The binder covers a surface of the crossover junction endodeoxyribonuclease RuvC that runs from a largely hydrophobic patch between a helix and the β-sheet, across an exposed strand edge, to an arginine-bearing loop. All structures and binding effects described here come from computation and would have to be confirmed by experiment.

The target sequence is: MRWIGIDPGLCTTGFGIIDVDGQKLTYVASGTIESGDPAKRLGALYAGLKEVLETYRPESAAIEEVFLNVNPRSTLMLGQARGAVIAALVSEKLPVAEYSALRVKQAIVGTGRAAKPQVQEMVKRLLRLNRAPGTDASDALGVAICAAHHAQIPNVFSTTLTPKKRSK

The starting design, a 72-residue minibinder, is: MTKEERAEILSKISELIIKKNGKPLKFKPEPIFSPDGAEESLILQEKFAVNELLKKMSYEELKEYYEELKKQ

The binder's first helix faces target Asn130 and Arg131. A long binder loop sets Phe27 into the hydrophobic patch, pairs with the backbone of target Ser30 and Thr32, and continues to target Arg128. The second helix lies beside target Tyr56.

The first mutant combines E8N, K26N and F27M. Originally, Glu8 forms a salt bridge with target Arg131, Lys26 rests against target Ala47 and Glu51, and Phe27 sits among target Phe15, Glu51, Val52, Thr55 and Tyr56. Predicted binding is greatly reduced, and no reliable complex emerges. Losing the ring or either charge could be responsible.

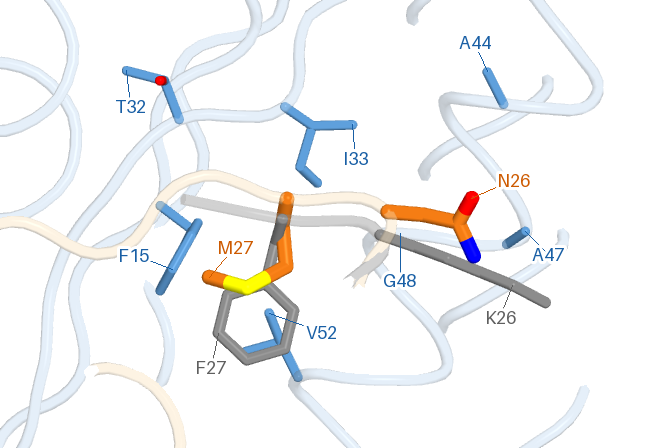
F27M and K26N near target Phe15, Ala47 and Val52, with old side chains gray, new ones orange and target residues blue. These views use one predicted model apiece and draw its polar contacts as dashes; the description keeps to bonds found in a majority of the models.

I43L and Q45H alter the second helix, where Ile43 touches target Tyr56 and Gln45 has no lasting partner. This mutant scores above the starting design and becomes the current lead. Leu43 still meets target Tyr56 and His45 stays off the interface, so the contacts do not explain the gain.

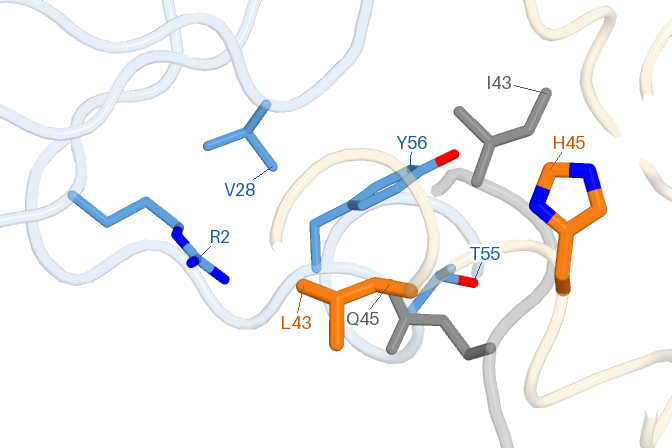
I43L and Q45H near target Val28 and Tyr56, with the old binder superposed on the new pose.

A7V, P35I and S41G are made together. Ala7 lies against target Asn130, Pro35 grazes target Arg128, and Ser41 hydrogen-bonds to the backbone of target Val28. Predicted binding is reduced. Val7 keeps alanine's contacts, Ile35 engages target Arg128 through Asn130, and Gly41 bonds to target Val28 through its backbone. However, binder Ser34 loses its hydrogen bonds to the target loop and Leu43 leaves target Tyr56, which may outweigh the additions.

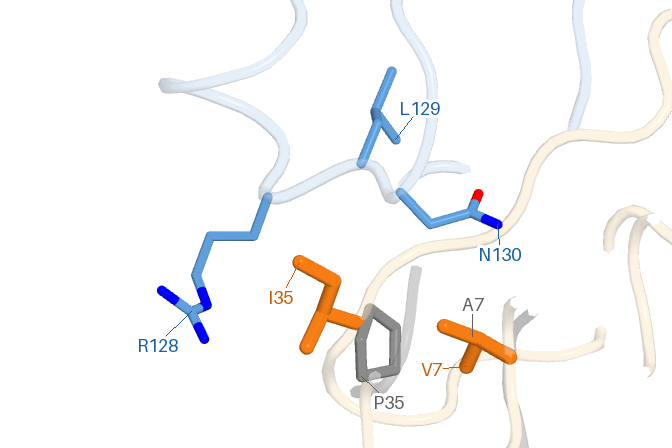
P35I and A7V beside target Arg128, Leu129 and Asn130.

P24R, F27V and P35E all fall in the long loop, where Pro24 and Pro35 brush target Glu51 and Arg128, respectively, and Phe27 occupies the hydrophobic patch. The mutant scores far below the current lead. Glu35 gains a backbone bond to target Arg128, but Arg24 finds no partner, Val27 misses target Glu51, Thr55 and Tyr56, and binder Lys26 leaves the target helix. Valine is plausibly too small, although its effect is not isolated.

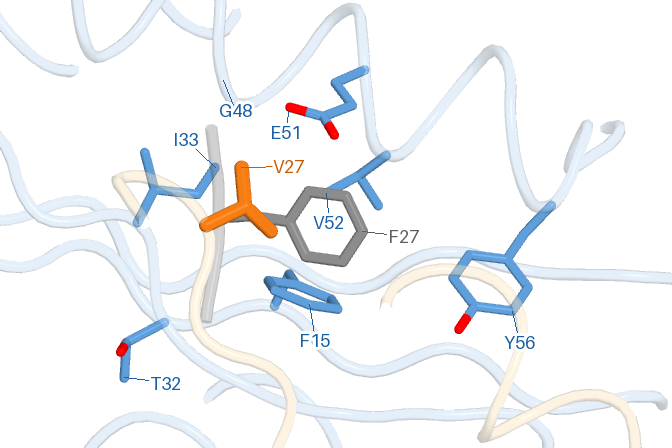
F27V among target Phe15, Gly48, Val52 and Tyr56.

H45M replaces a second-helix histidine that makes no persistent target contact. Predicted binding is improved, and Met45 is carried forward. It makes no such contact either, so any benefit is presumably indirect, perhaps through methionine's greater preference for helices.

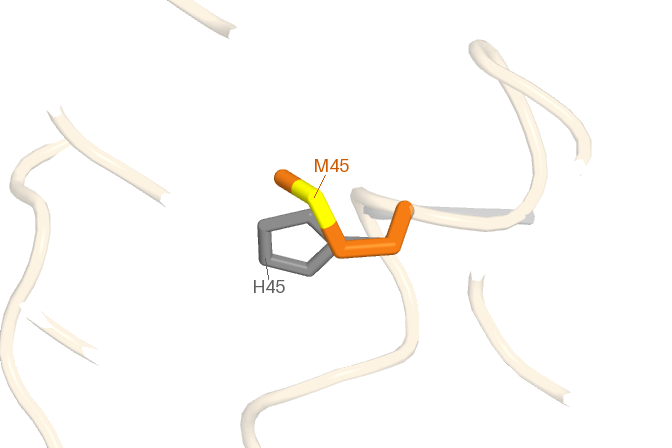
H45M, with no target residue near enough to be drawn.

E40L removes a second-helix glutamate that pairs with target Arg2, leans on target Val28 and sits near the like charge of target Asp19. The result falls far below the current lead, and the binder cannot be placed with confidence. This partly charged surface may suit a polar side chain better than a purely hydrophobic one.

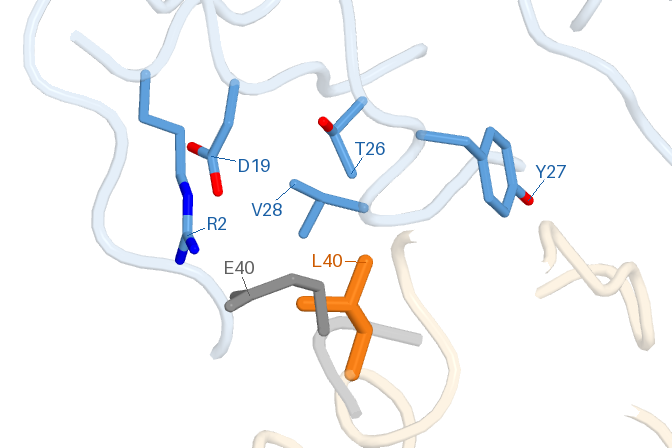
E40L near target Arg2, Asp19 and Val28.

L43Q puts an amide where leucine meets the ring of target Tyr56. Predicted binding is sharply reduced, with no dependable pose. Because the two residues are similar in size, the likely requirement is hydrophobicity.

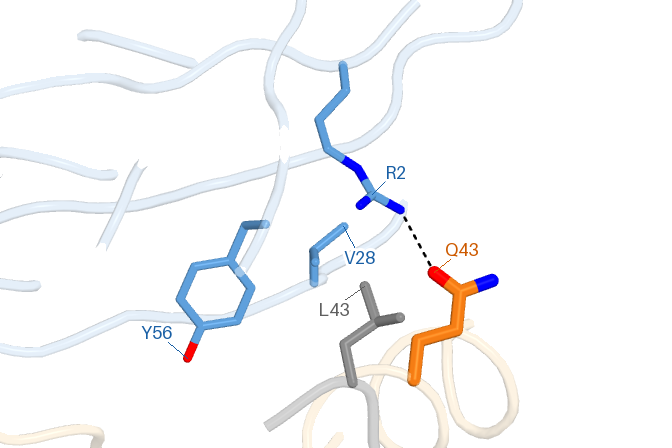
L43Q near target Arg2, Val28 and Tyr56.

F33N changes a loop residue that hydrogen-bonds to target Asn130 through its backbone alone. The mutant scores far below the current lead, and its placement is uncertain. Asparagine could make the same bonds, so the contacts offer no explanation; the ring may help shape the binder's loop.

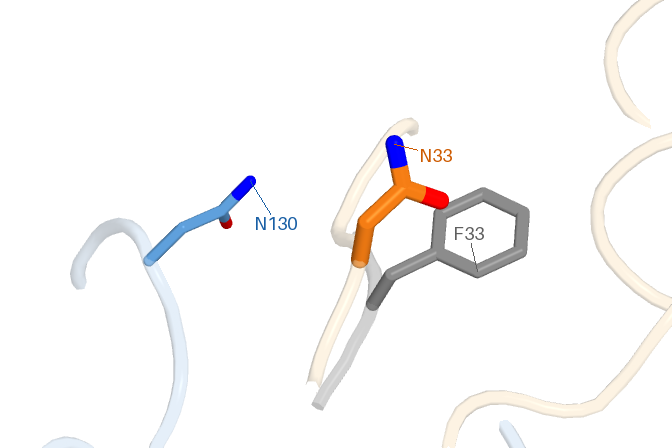
F33N beside target Asn130.

P35I and S41G return, now with L53K. Pro35 lightly touches target Arg128, Ser41 skims target Tyr27 and Val28, and Leu53, in the third helix, is off the interface. Predicted binding is slightly improved, and all three changes enter the current lead. Ile35 bonds to the backbone of target Arg128 and lies along target Arg128, Leu129 and Asn130, while Gly41 and Lys53 add no contact. Fuller coverage of the target loop may help. The contrast with the earlier combination casts suspicion on A7V, though binder positions 45 and 53 also differ.

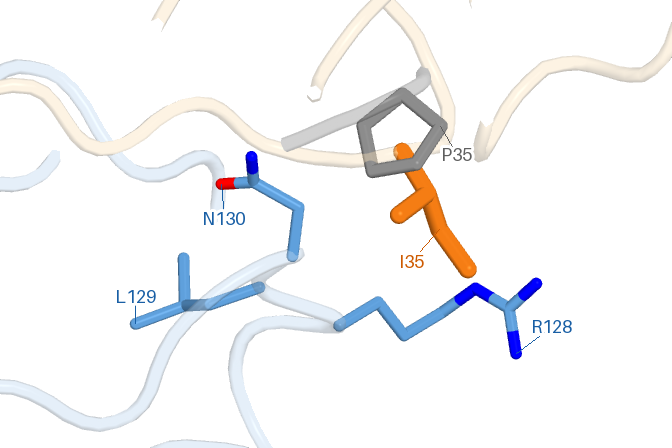
P35I beside target Arg128, Leu129 and Asn130.

F27S exchanges the ring lodged among target Phe15, Glu51, Val52 and Tyr56 for a small polar group. Predicted binding is greatly reduced, and no convincing complex forms. This isolated change suggests that the patch needs a large, mostly nonpolar occupant.

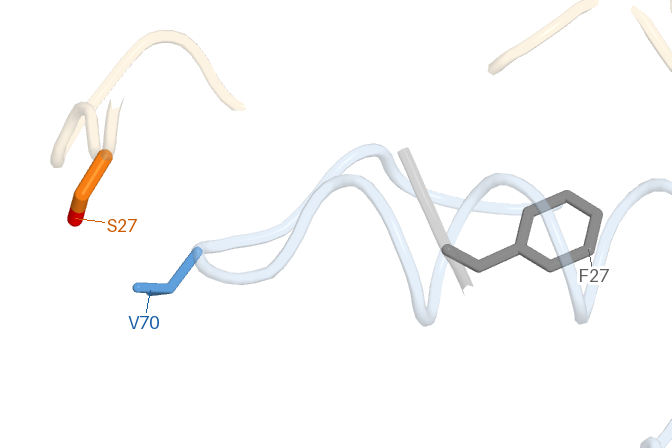
F27S with target Val70, the old binder being superposed on the new pose.

A7H and L25K replace the alanine against target Asn130 and a loop leucine that just reaches target Glu51. Together they score far below the current lead, leaving the pose unresolved. Histidine may crowd the target loop, but the new lysine could equally be at fault.

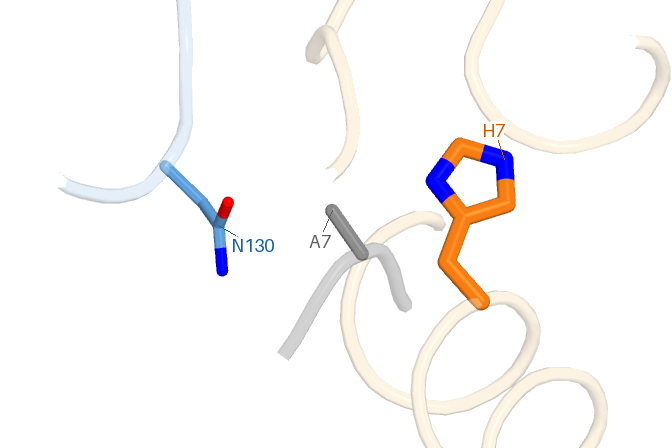
A7H beside target Asn130.

L43I restores the starting residue where leucine contacts target Tyr56. Predicted binding is improved, making this mutant the current lead. Ile43 reaches target Thr55 as well as Tyr56, suggesting a better fit for the β-branched shape in this background. Binder Glu40 gains contact with target Thr26 and gives up its salt bridge to target Arg2, so that bridge appears dispensable. The earlier gain alongside I43L may have come from Q45H.

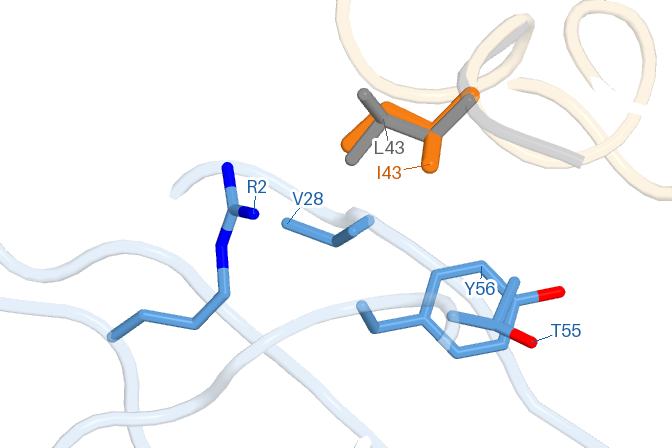
L43I near target Thr55 and Tyr56.

In the mutant carrying F27N, D36Y and K47Y, the old residues are Phe27 in the hydrophobic patch, Asp36 paired with target Arg128, and Lys47 against target Thr55. Predicted binding is much reduced, and the modelled arrangement is unreliable. A polar residue at binder position 27 could suffice, as serine does, so the other changes cannot be judged.

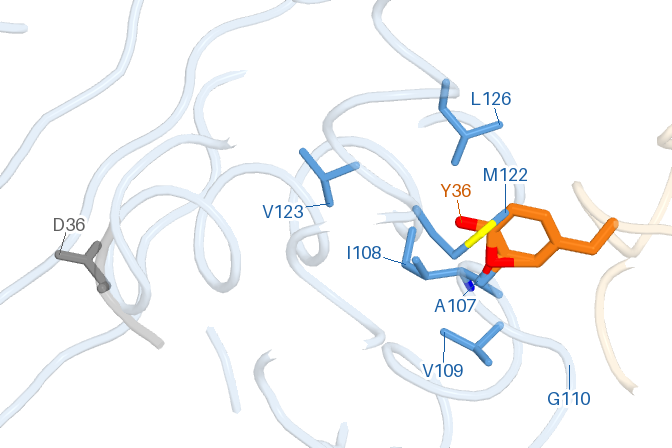
D36Y near target Ile108, Met122 and Leu126, with the old binder superposed on the new pose.

E15D, P31E and L44F affect the salt bridge from Glu15 to target Arg131 and the marginal contacts of Pro31 with that arginine and of Leu44 with target Thr55 and Tyr56. This combination scores far below the current lead. Phe44 settles against target Tyr56, but Asp15 loses the bridge, Glu31 remains marginal, and binder Ser11 no longer rests on the arginine. Aspartate may be too short to reach its partner.

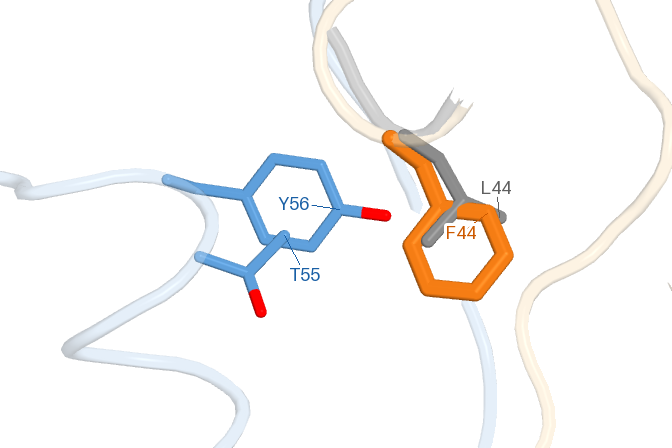
L44F beside target Thr55 and Tyr56.

F27K, P31V and I32Q alter the long loop. Phe27 fills the hydrophobic patch, Pro31 grazes target Arg131, and Ile32 nestles among target Tyr27, Leu129, Arg131 and Pro133. Predicted binding is severely reduced, without a trustworthy pose. Placing charged or polar groups at both hydrophobic sites is a likely cause, though their shares are unknown.

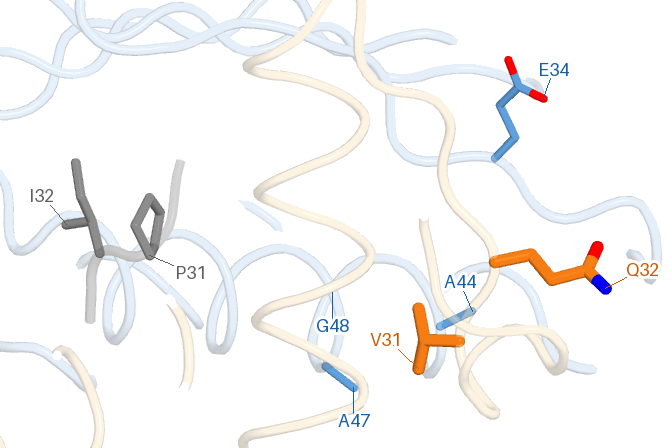
I32Q and P31V near target Glu34, Ala44 and Ala47, with the old binder superposed on the new pose.

F27Y adds a hydroxyl to the ring that contacts target Phe15, Glu51, Val52 and Tyr56. Predicted binding is essentially unchanged, and the current lead keeps phenylalanine. Tyr27 preserves those contacts and hydrogen-bonds to target Tyr56, a bond that may only repay the cost of removing the hydroxyl from water.

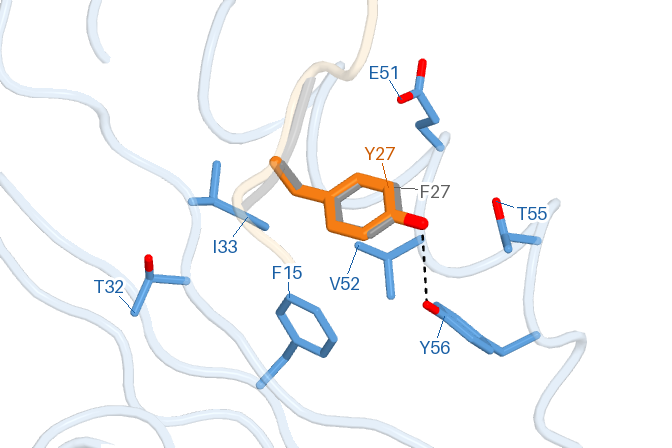
F27Y among target Phe15, Glu51, Val52 and Tyr56.

A7V, S11V and L44V introduce valines where Ala7 and Ser11 hydrogen-bond to target Asn130, Ser11 also touches target Arg131, and Leu44 skirts target Thr55 and Tyr56. The mutant scores far below the current lead. Val44 meets target Tyr56, but Val7 and Val11 disengage, and binder Glu15 loses its salt bridge. The branched side chains probably displace the first helix from the target loop.

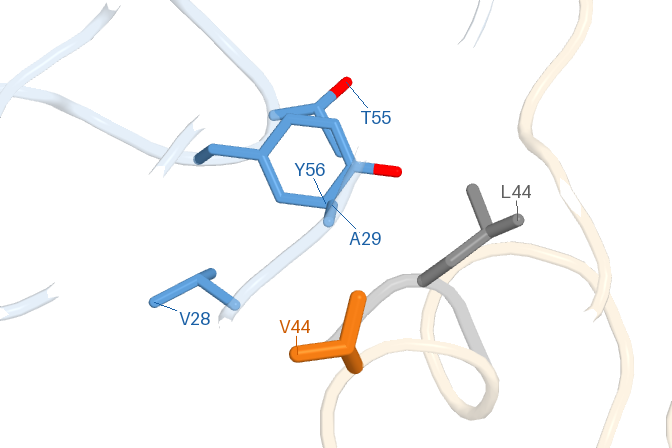
L44V near target Val28, Thr55 and Tyr56.

The best design overall is the lead obtained with L43I. It differs from the start by P35I, S41G, Q45M and L53K, scores far above it, and has a confidently predicted interface.

Its sequence is: MTKEERAEILSKISELIIKKNGKPLKFKPEPIFSIDGAEEGLILMEKFAVNEKLKKMSYEELKEYYEELKKQ

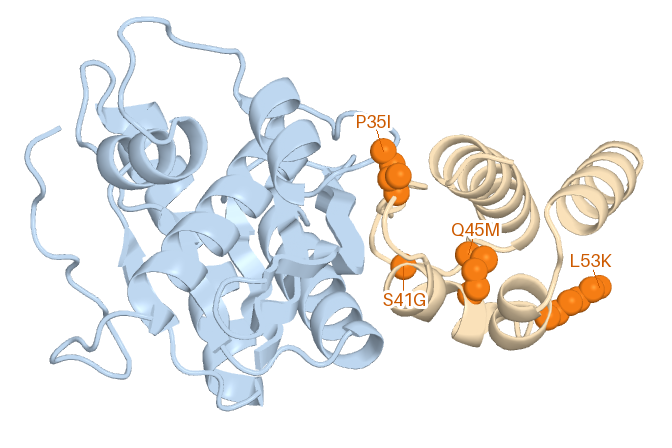
The final complex, with the target pale blue, the binder pale orange and side chains that differ from the start as orange spheres.

Against this surface of RuvC, the predictions favor an aromatic ring at binder position 27, either phenylalanine or tyrosine, and a hydrophobic residue at 43, preferably isoleucine, beside target Thr55 and Tyr56. They also favor keeping binder Phe33 and Glu40, and methionine over histidine at 45, away from the interface. Evidence from combined changes more tentatively supports binder Ile32 and Ile35 along the target loop, small residues at 7 and 11 beside target Asn130, and a glutamate at 15 long enough to reach target Arg131. They disfavor small or polar replacements for the hydrophobic anchors, leucine at 40 and, probably, added bulk where the first helix meets the target.